# Substitutions in a minibinder against a STAS/SEC14 domain protein

The starting design was a 72-residue minibinder with three helices, set against a STAS/SEC14 domain-containing protein from Planctobacterium marinum.

Target sequence: MAGFKQHGKFEAQLVGRIIVFKGTGPWNLESMNAAADEFIALTTPLYNKPWGMVGDFYGQPVHVPEAAEKLVDIVKQEKLLGRVATGLVTVHCDVPAMAKQHLKTIYGQAGEPHQFFNSTDEAIAWVNEQISAASS

Starting binder sequence: SRRVRREIRRAIRQIEEYFSPREADDPDRSGSSREDHAVLIEEIERSFEKQSAKSLRAFARQLRFFLRLLQQ

The binder's second helix lay against target A97 and M98 through L40, E43 and I44. Its third helix ran from target Q60, V64 and P65 to the helical face around Q101 and H102, using Q62, L63, F65, F66, L69 and L70. Binder F19 also touched target Q101, while S30 and G31 made backbone hydrogen bonds to target K104.

All structures and outcomes here came from computer prediction, and none from a binding experiment. Each variant was compared with the baseline, the best design up to that point. Residues belong to the binder unless marked as the target's.

## 1. S30Q/F65Y/L69W

S30 hydrogen-bonded to target K104, F65 touched target V64 and P65, and L69 sat among target A68, H102, T105 and I106. Computed binding went down. W69 reached further, adding target V72 and Q109, but Q30 lost the hydrogen bond, Y65 kept only target V64, and L70 left target Q101. Those losses may have outweighed the tryptophan's extra surface.

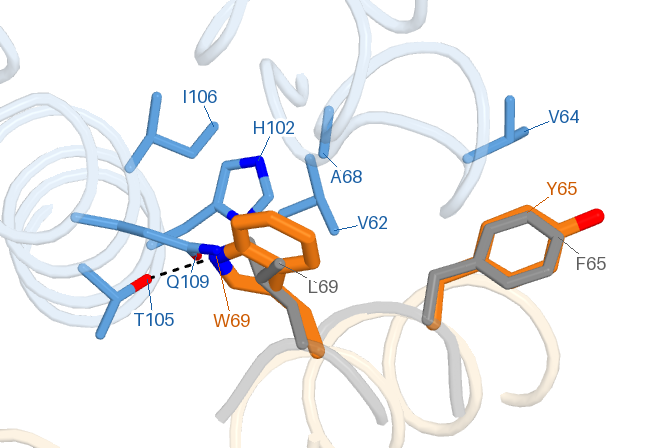
L69W and F65Y near target V64, A68, H102 and I106, with old side chains gray, new ones orange and target residues blue. These views use one predicted model apiece and draw its polar contacts as dashes; the text follows the consensus of the predictions, so the two can differ.

## 2. L40F/E43K/L70K

L40 rested on target A97 and M98, E43 hydrogen-bonded to the backbone of target A97, and L70 touched target Q101. Computed binding fell sharply, and no reliable complex emerged. Lysine cannot accept a hydrogen bond as glutamate can, though added bulk at 40 or charge at 70 could also have mattered.

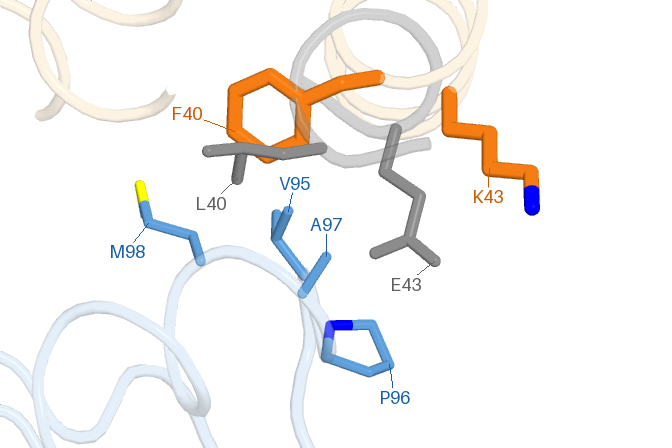
L40F and E43K overlaid on the earlier pose, near target A97 and M98.

## 3. S30T/L40V

Both replacements branched close to the backbone, at the serine bonded to target K104 and the leucine on target A97 and M98. The pair was expected to hurt badly. With the binder's placement uncertain, contacts offered no explanation.

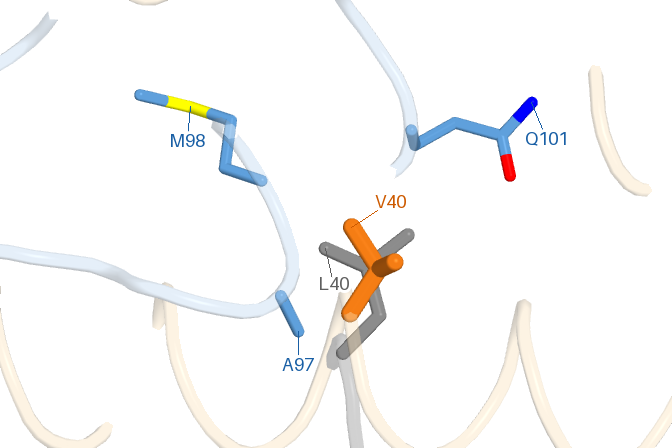
L40V beside target A97, M98 and Q101.

## 4. E43Q/S47E

E43 held the backbone hydrogen bond to target A97, and S47 only grazed target V95. Computed binding went up, making this the new baseline. Q43 kept the bond and added contact with target P96, while E47 reached onto target V95, despite the like charge of target D94 nearby. A neutral amide or the longer reach at 47 may have helped; the two were not tested apart.

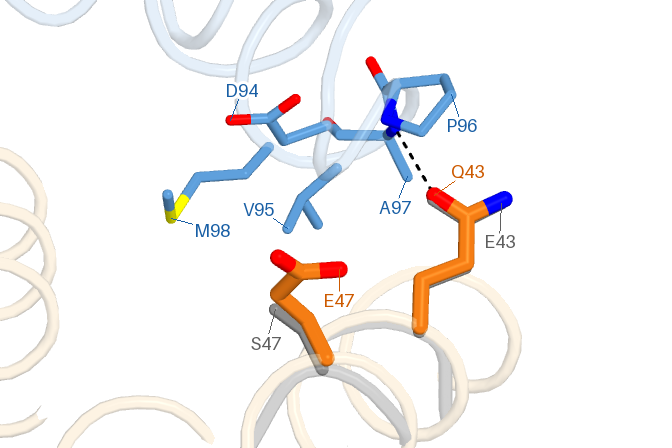
E43Q and S47E along target D94 to M98.

## 5. Q43D/R61E/L70F

Q43 lay on target P96 and A97, R61 had no lasting target contact, and L70 met target Q101. Computed binding dropped steeply, leaving no dependable pose. Aspartate may have been too short for the backbone hydrogen bond, but the charge reversal and the new ring were also possible causes.

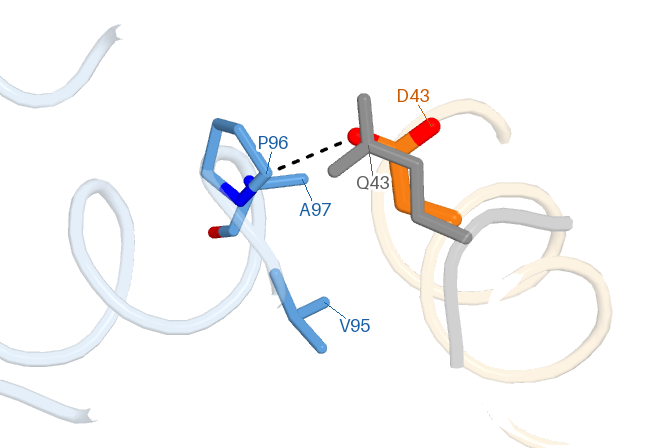
Q43D beside target V95, P96 and A97.

## 6. E49P/L69V

E49 made no regular contact with the target, whereas L69 touched target A68, H102, T105 and I106. This variant was predicted to bind far worse and had no credible placement. Proline lacks the backbone hydrogen that a helix needs, so it may have disturbed the second helix.

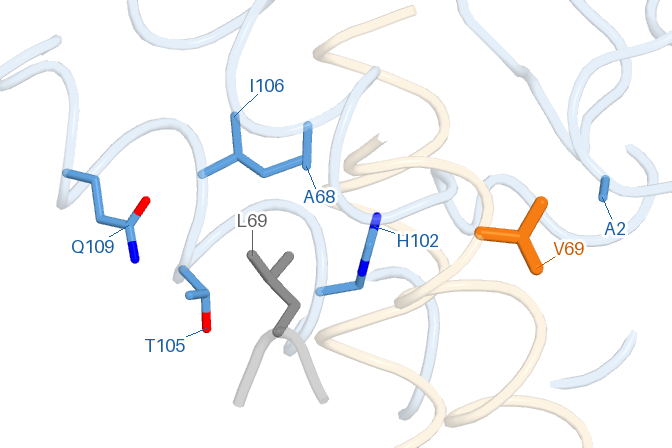
L69V overlaid on the earlier pose, near target A68, H102, T105 and I106.

## 7. H37F/Q62A/L69V

H37 had no steady partner on the target, Q62 leaned on target Q60, and L69 occupied the patch around target H102. Computed binding went down a long way. The complex was too uncertain to show whether the two shortened side chains or the new phenyl ring mattered.

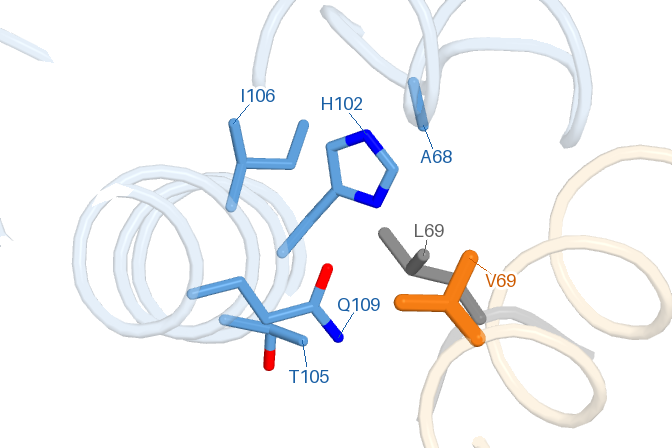
L69V set onto the earlier pose, facing target A68, H102 and I106.

## 8. I44M/Q62H

I44 touched target M98, and Q62 touched target Q60. The substitutions were expected to hurt greatly, and the binder found no clear position. Flexible methionine may have fitted less snugly than isoleucine, or the histidine ring may have been awkward at 62.

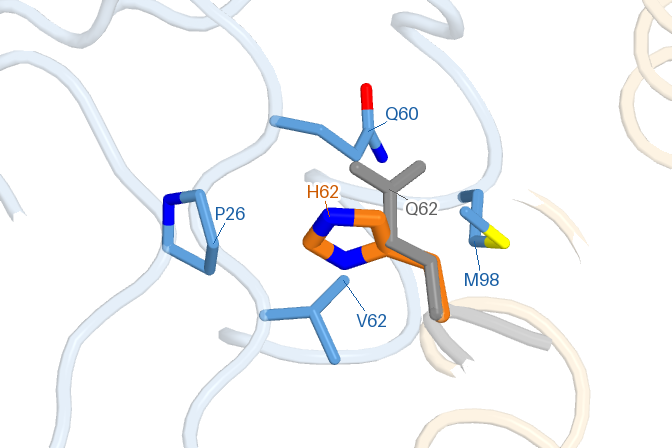
Q62H overlaid on the earlier pose, near target Q60, V62 and M98.

## 9. L40V/Q62F/L63F

L40 and L63 met target M98 from different helices, with Q62 next door on target Q60. Computed binding plunged, without a trustworthy pose. Adjacent phenylalanines could have crowded this part of the interface, although their effect could not be separated from that of L40V.

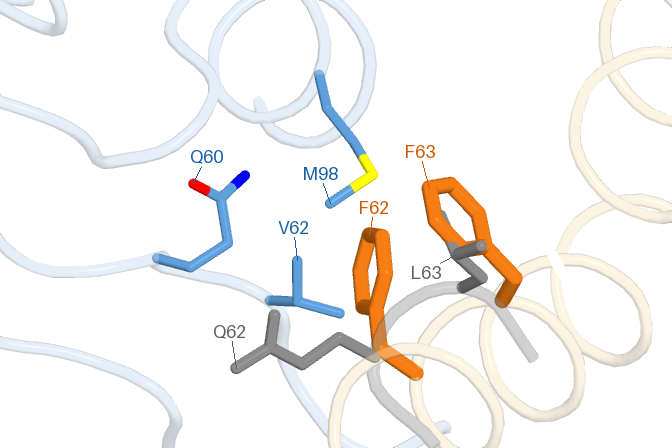
Q62F and L63F placed on the earlier pose, near target Q60, V62 and M98.

## 10. Q43S/Q62M/F65H

Q43 bonded to the backbone of target A97, Q62 met target Q60, and F65 covered target V64 and P65. Predicted binding was much weaker. M62 added target V62 and M98, and H65 kept the old partners, but S43 lost the hydrogen bond and merely brushed target V95 and A97. That loss was a plausible cause, as was a more polar ring against nonpolar residues.

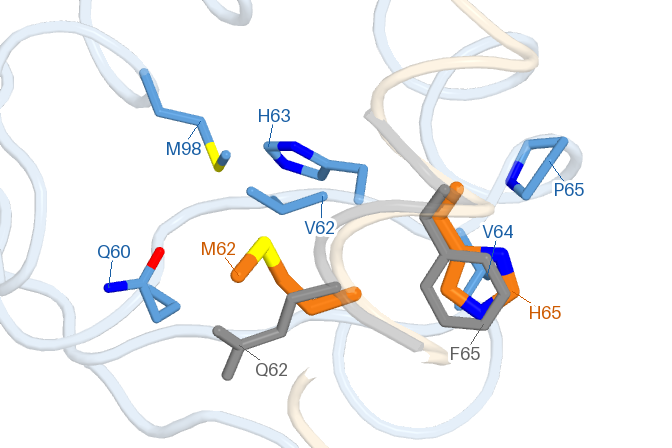
Q62M and F65H near target Q60, V62, V64, P65 and M98.

## 11. L40A/Q62A

Alanine replaced both the leucine on target A97 and M98 and the glutamine on target Q60. Computed binding fell heavily, and no convincing complex remained. A lone methyl group at 40 may have offered too little nonpolar surface.

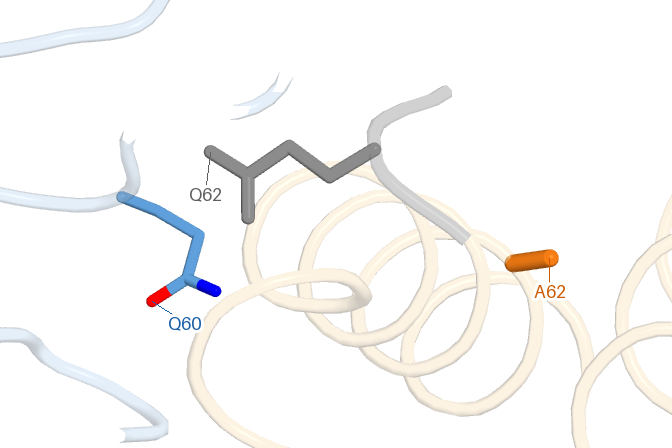
Q62A overlaid on the earlier pose, beside target Q60.

## 12. G31E/Q62A/L69V

G31 had no stable target contact in this baseline, Q62 touched target Q60, and L69 lay in the patch around target H102. The combination was expected to help and became the baseline. A62 still reached target Q60, while V69 met target P65, A68 and H102, giving up T105 and I106. F65 gained target V62, and L63 loosened from target M98.

Variant 7 differed only in having H37F instead of G31E, so the outcome turned on those positions. E31 made no steady target contact, and may have acted by steadying the start of the second helix, where glutamate generally suits better than glycine.

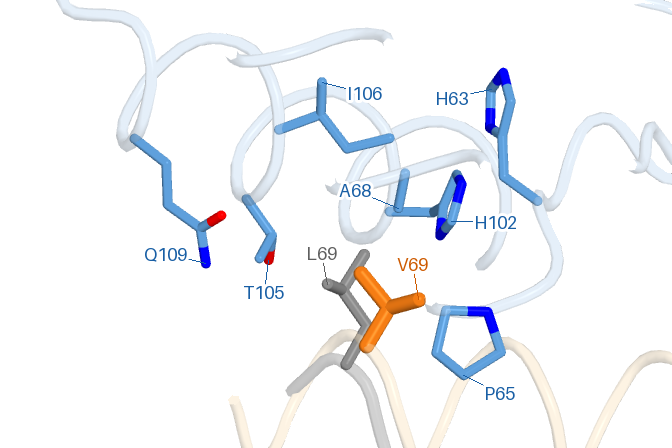
L69V among target P65, A68, H102 and neighbouring residues.

## 13. E7Q/H37F/L40V

Of the old residues, only L40 held the target consistently, at its A97 and M98. Computed binding went far down, and the pose was unresolved. H37F had now appeared in two poor variants, but so far L40V had fared badly too, leaving the cause open.

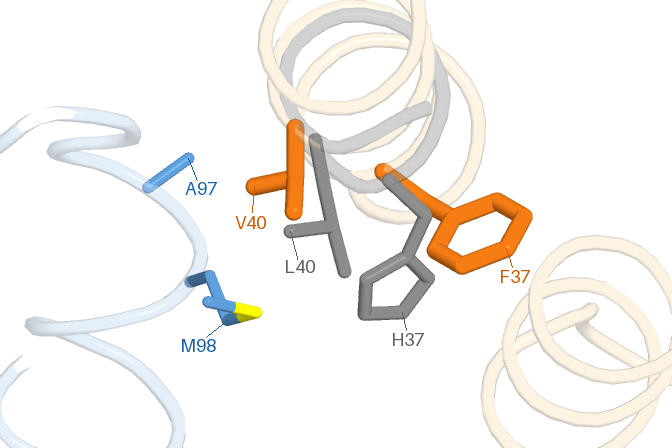
L40V and H37F overlaid on the earlier pose, near target A97 and M98.

## 14. S32Q/H37F/S52T

None of the replaced residues had a persistent target contact. The variant was nevertheless expected to hurt severely, and no reliable pose was found. Direct contacts could not explain this; the recurrence of H37F suggested an effect on the binder's own structure.

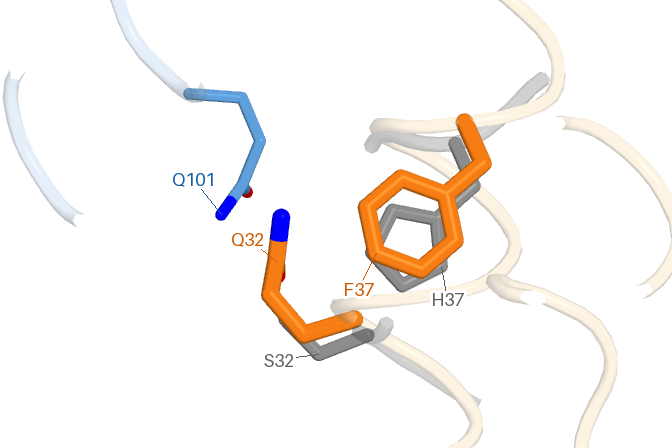
H37F and S32Q set onto the earlier pose, with target Q101.

## 15. D25T/L40V/S55T

D25 and S55 had no regular target partners, while L40 sat on target A97 and M98. Computed binding declined steeply, with the placement again in doubt. Threonine and valine are both rather poor helix formers, so a less stable fold was one possibility.

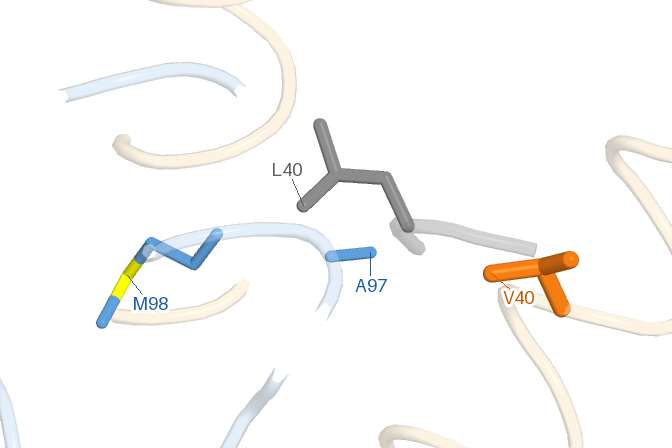
L40V overlaid on the earlier pose, beside target A97 and M98.

## 16. V39E/S52T/F65S

V39 skimmed target A97, S52 had no lasting contact, and F65 lay across target V62, H63 and V64. Computed binding suffered a large drop. The binder shifted: S65 just grazed target P26, E39 found no partner, Q43 no longer rested against target A97, and L70 left target Q101. Removing the phenyl ring probably cost the third helix an anchor, though it was not the only change.

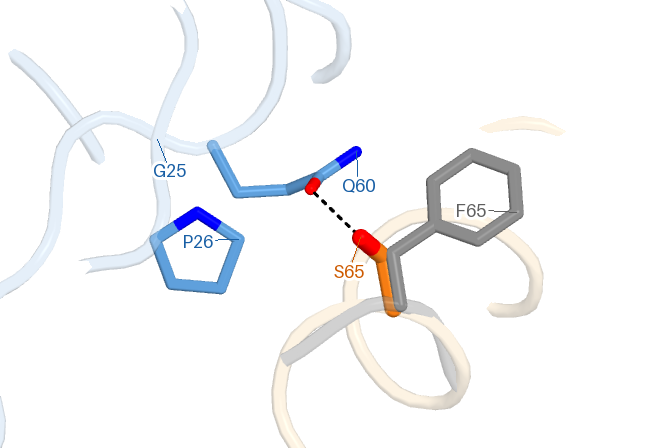
F65S near target G25, P26 and Q60, with the old binder laid onto the new pose.

## 17. F19I/E47D/L63F

F19 touched target Q101, E47 lay on target D94 and V95, and L63 was only lightly in contact with target M98. The set was expected to hurt considerably and gave no dependable complex. Aspartate kept the negative charge while shortening the reach toward target V95, and L63F may have caused crowding, as suspected in variant 9.

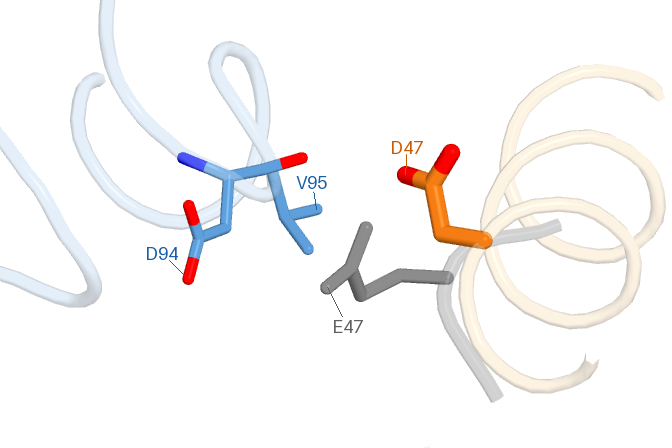
E47D overlaid on the earlier pose, beside target D94 and V95.

## 18. P21E/L40V/R57G

P21 and R57 made no steady target contacts, and L40 covered target A97 and M98. Computed binding rose, and the variant was carried forward. V40 kept both partners and I44 regained target M98, while F19 and L70 left target Q101. Neither E21 nor G57 engaged the target. Since every earlier variant with L40V had fared badly, valine's fit apparently depended on the rest of the binder, perhaps on the removal of proline from the first helix.

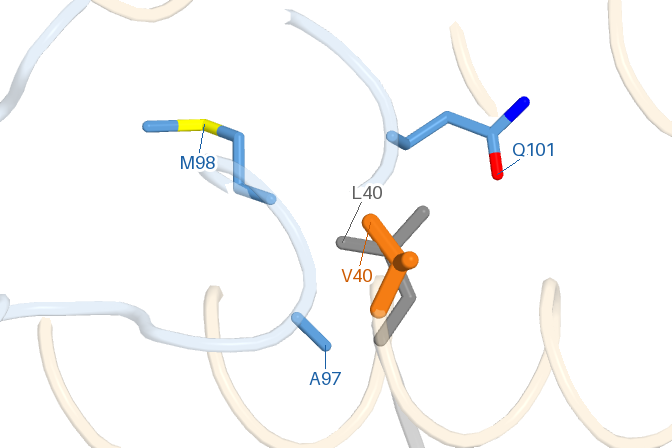
L40V against target A97 and M98, with Q101 nearby.

## The resulting design

Variant 18 was the best overall, with a confidently modelled interface and far better computed binding than the start. It carried P21E/G31E/L40V/E43Q/S47E/R57G/Q62A/L69V.

Final binder sequence: SRRVRREIRRAIRQIEEYFSEREADDPDRSESSREDHAVVIEQIEREFEKQSAKSLGAFARALRFFLRVLQQ

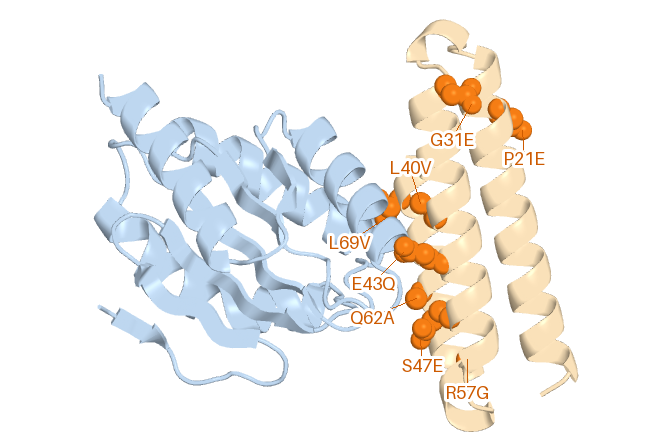
The whole final complex, with the target pale blue, the binder pale orange and side chains that differ from the start as orange spheres.

## What the predictions favored on this target

The predictions favored nonpolar side chains around target M98, supplied by V40, I44, L63 and F66. F66, never varied, also met target Q101 and H102. Leucine or valine could serve at 40, depending on context. Position 43 suited a side chain long enough to hydrogen-bond to the backbone of target A97, with glutamine in the best design. E47 reached target V95 and was tolerated beside target D94.

On the third helix, the favored arrangement put phenylalanine at 65 across target V62 to V64, flanked by small residues: A62 on target Q60, and V69 on target A68 and H102. At the edge, R68 met target P65 and Q72 met target E69.

Changes to avoid, judging by the predictions, were short or positive residues at 43, polar replacements at 65, rings at 37, 40, 62 or 63, and proline at 49. All were tested in combinations, so these warnings remain inferences, and residues without direct target contact also appeared to decide whether an interface substitution was tolerated.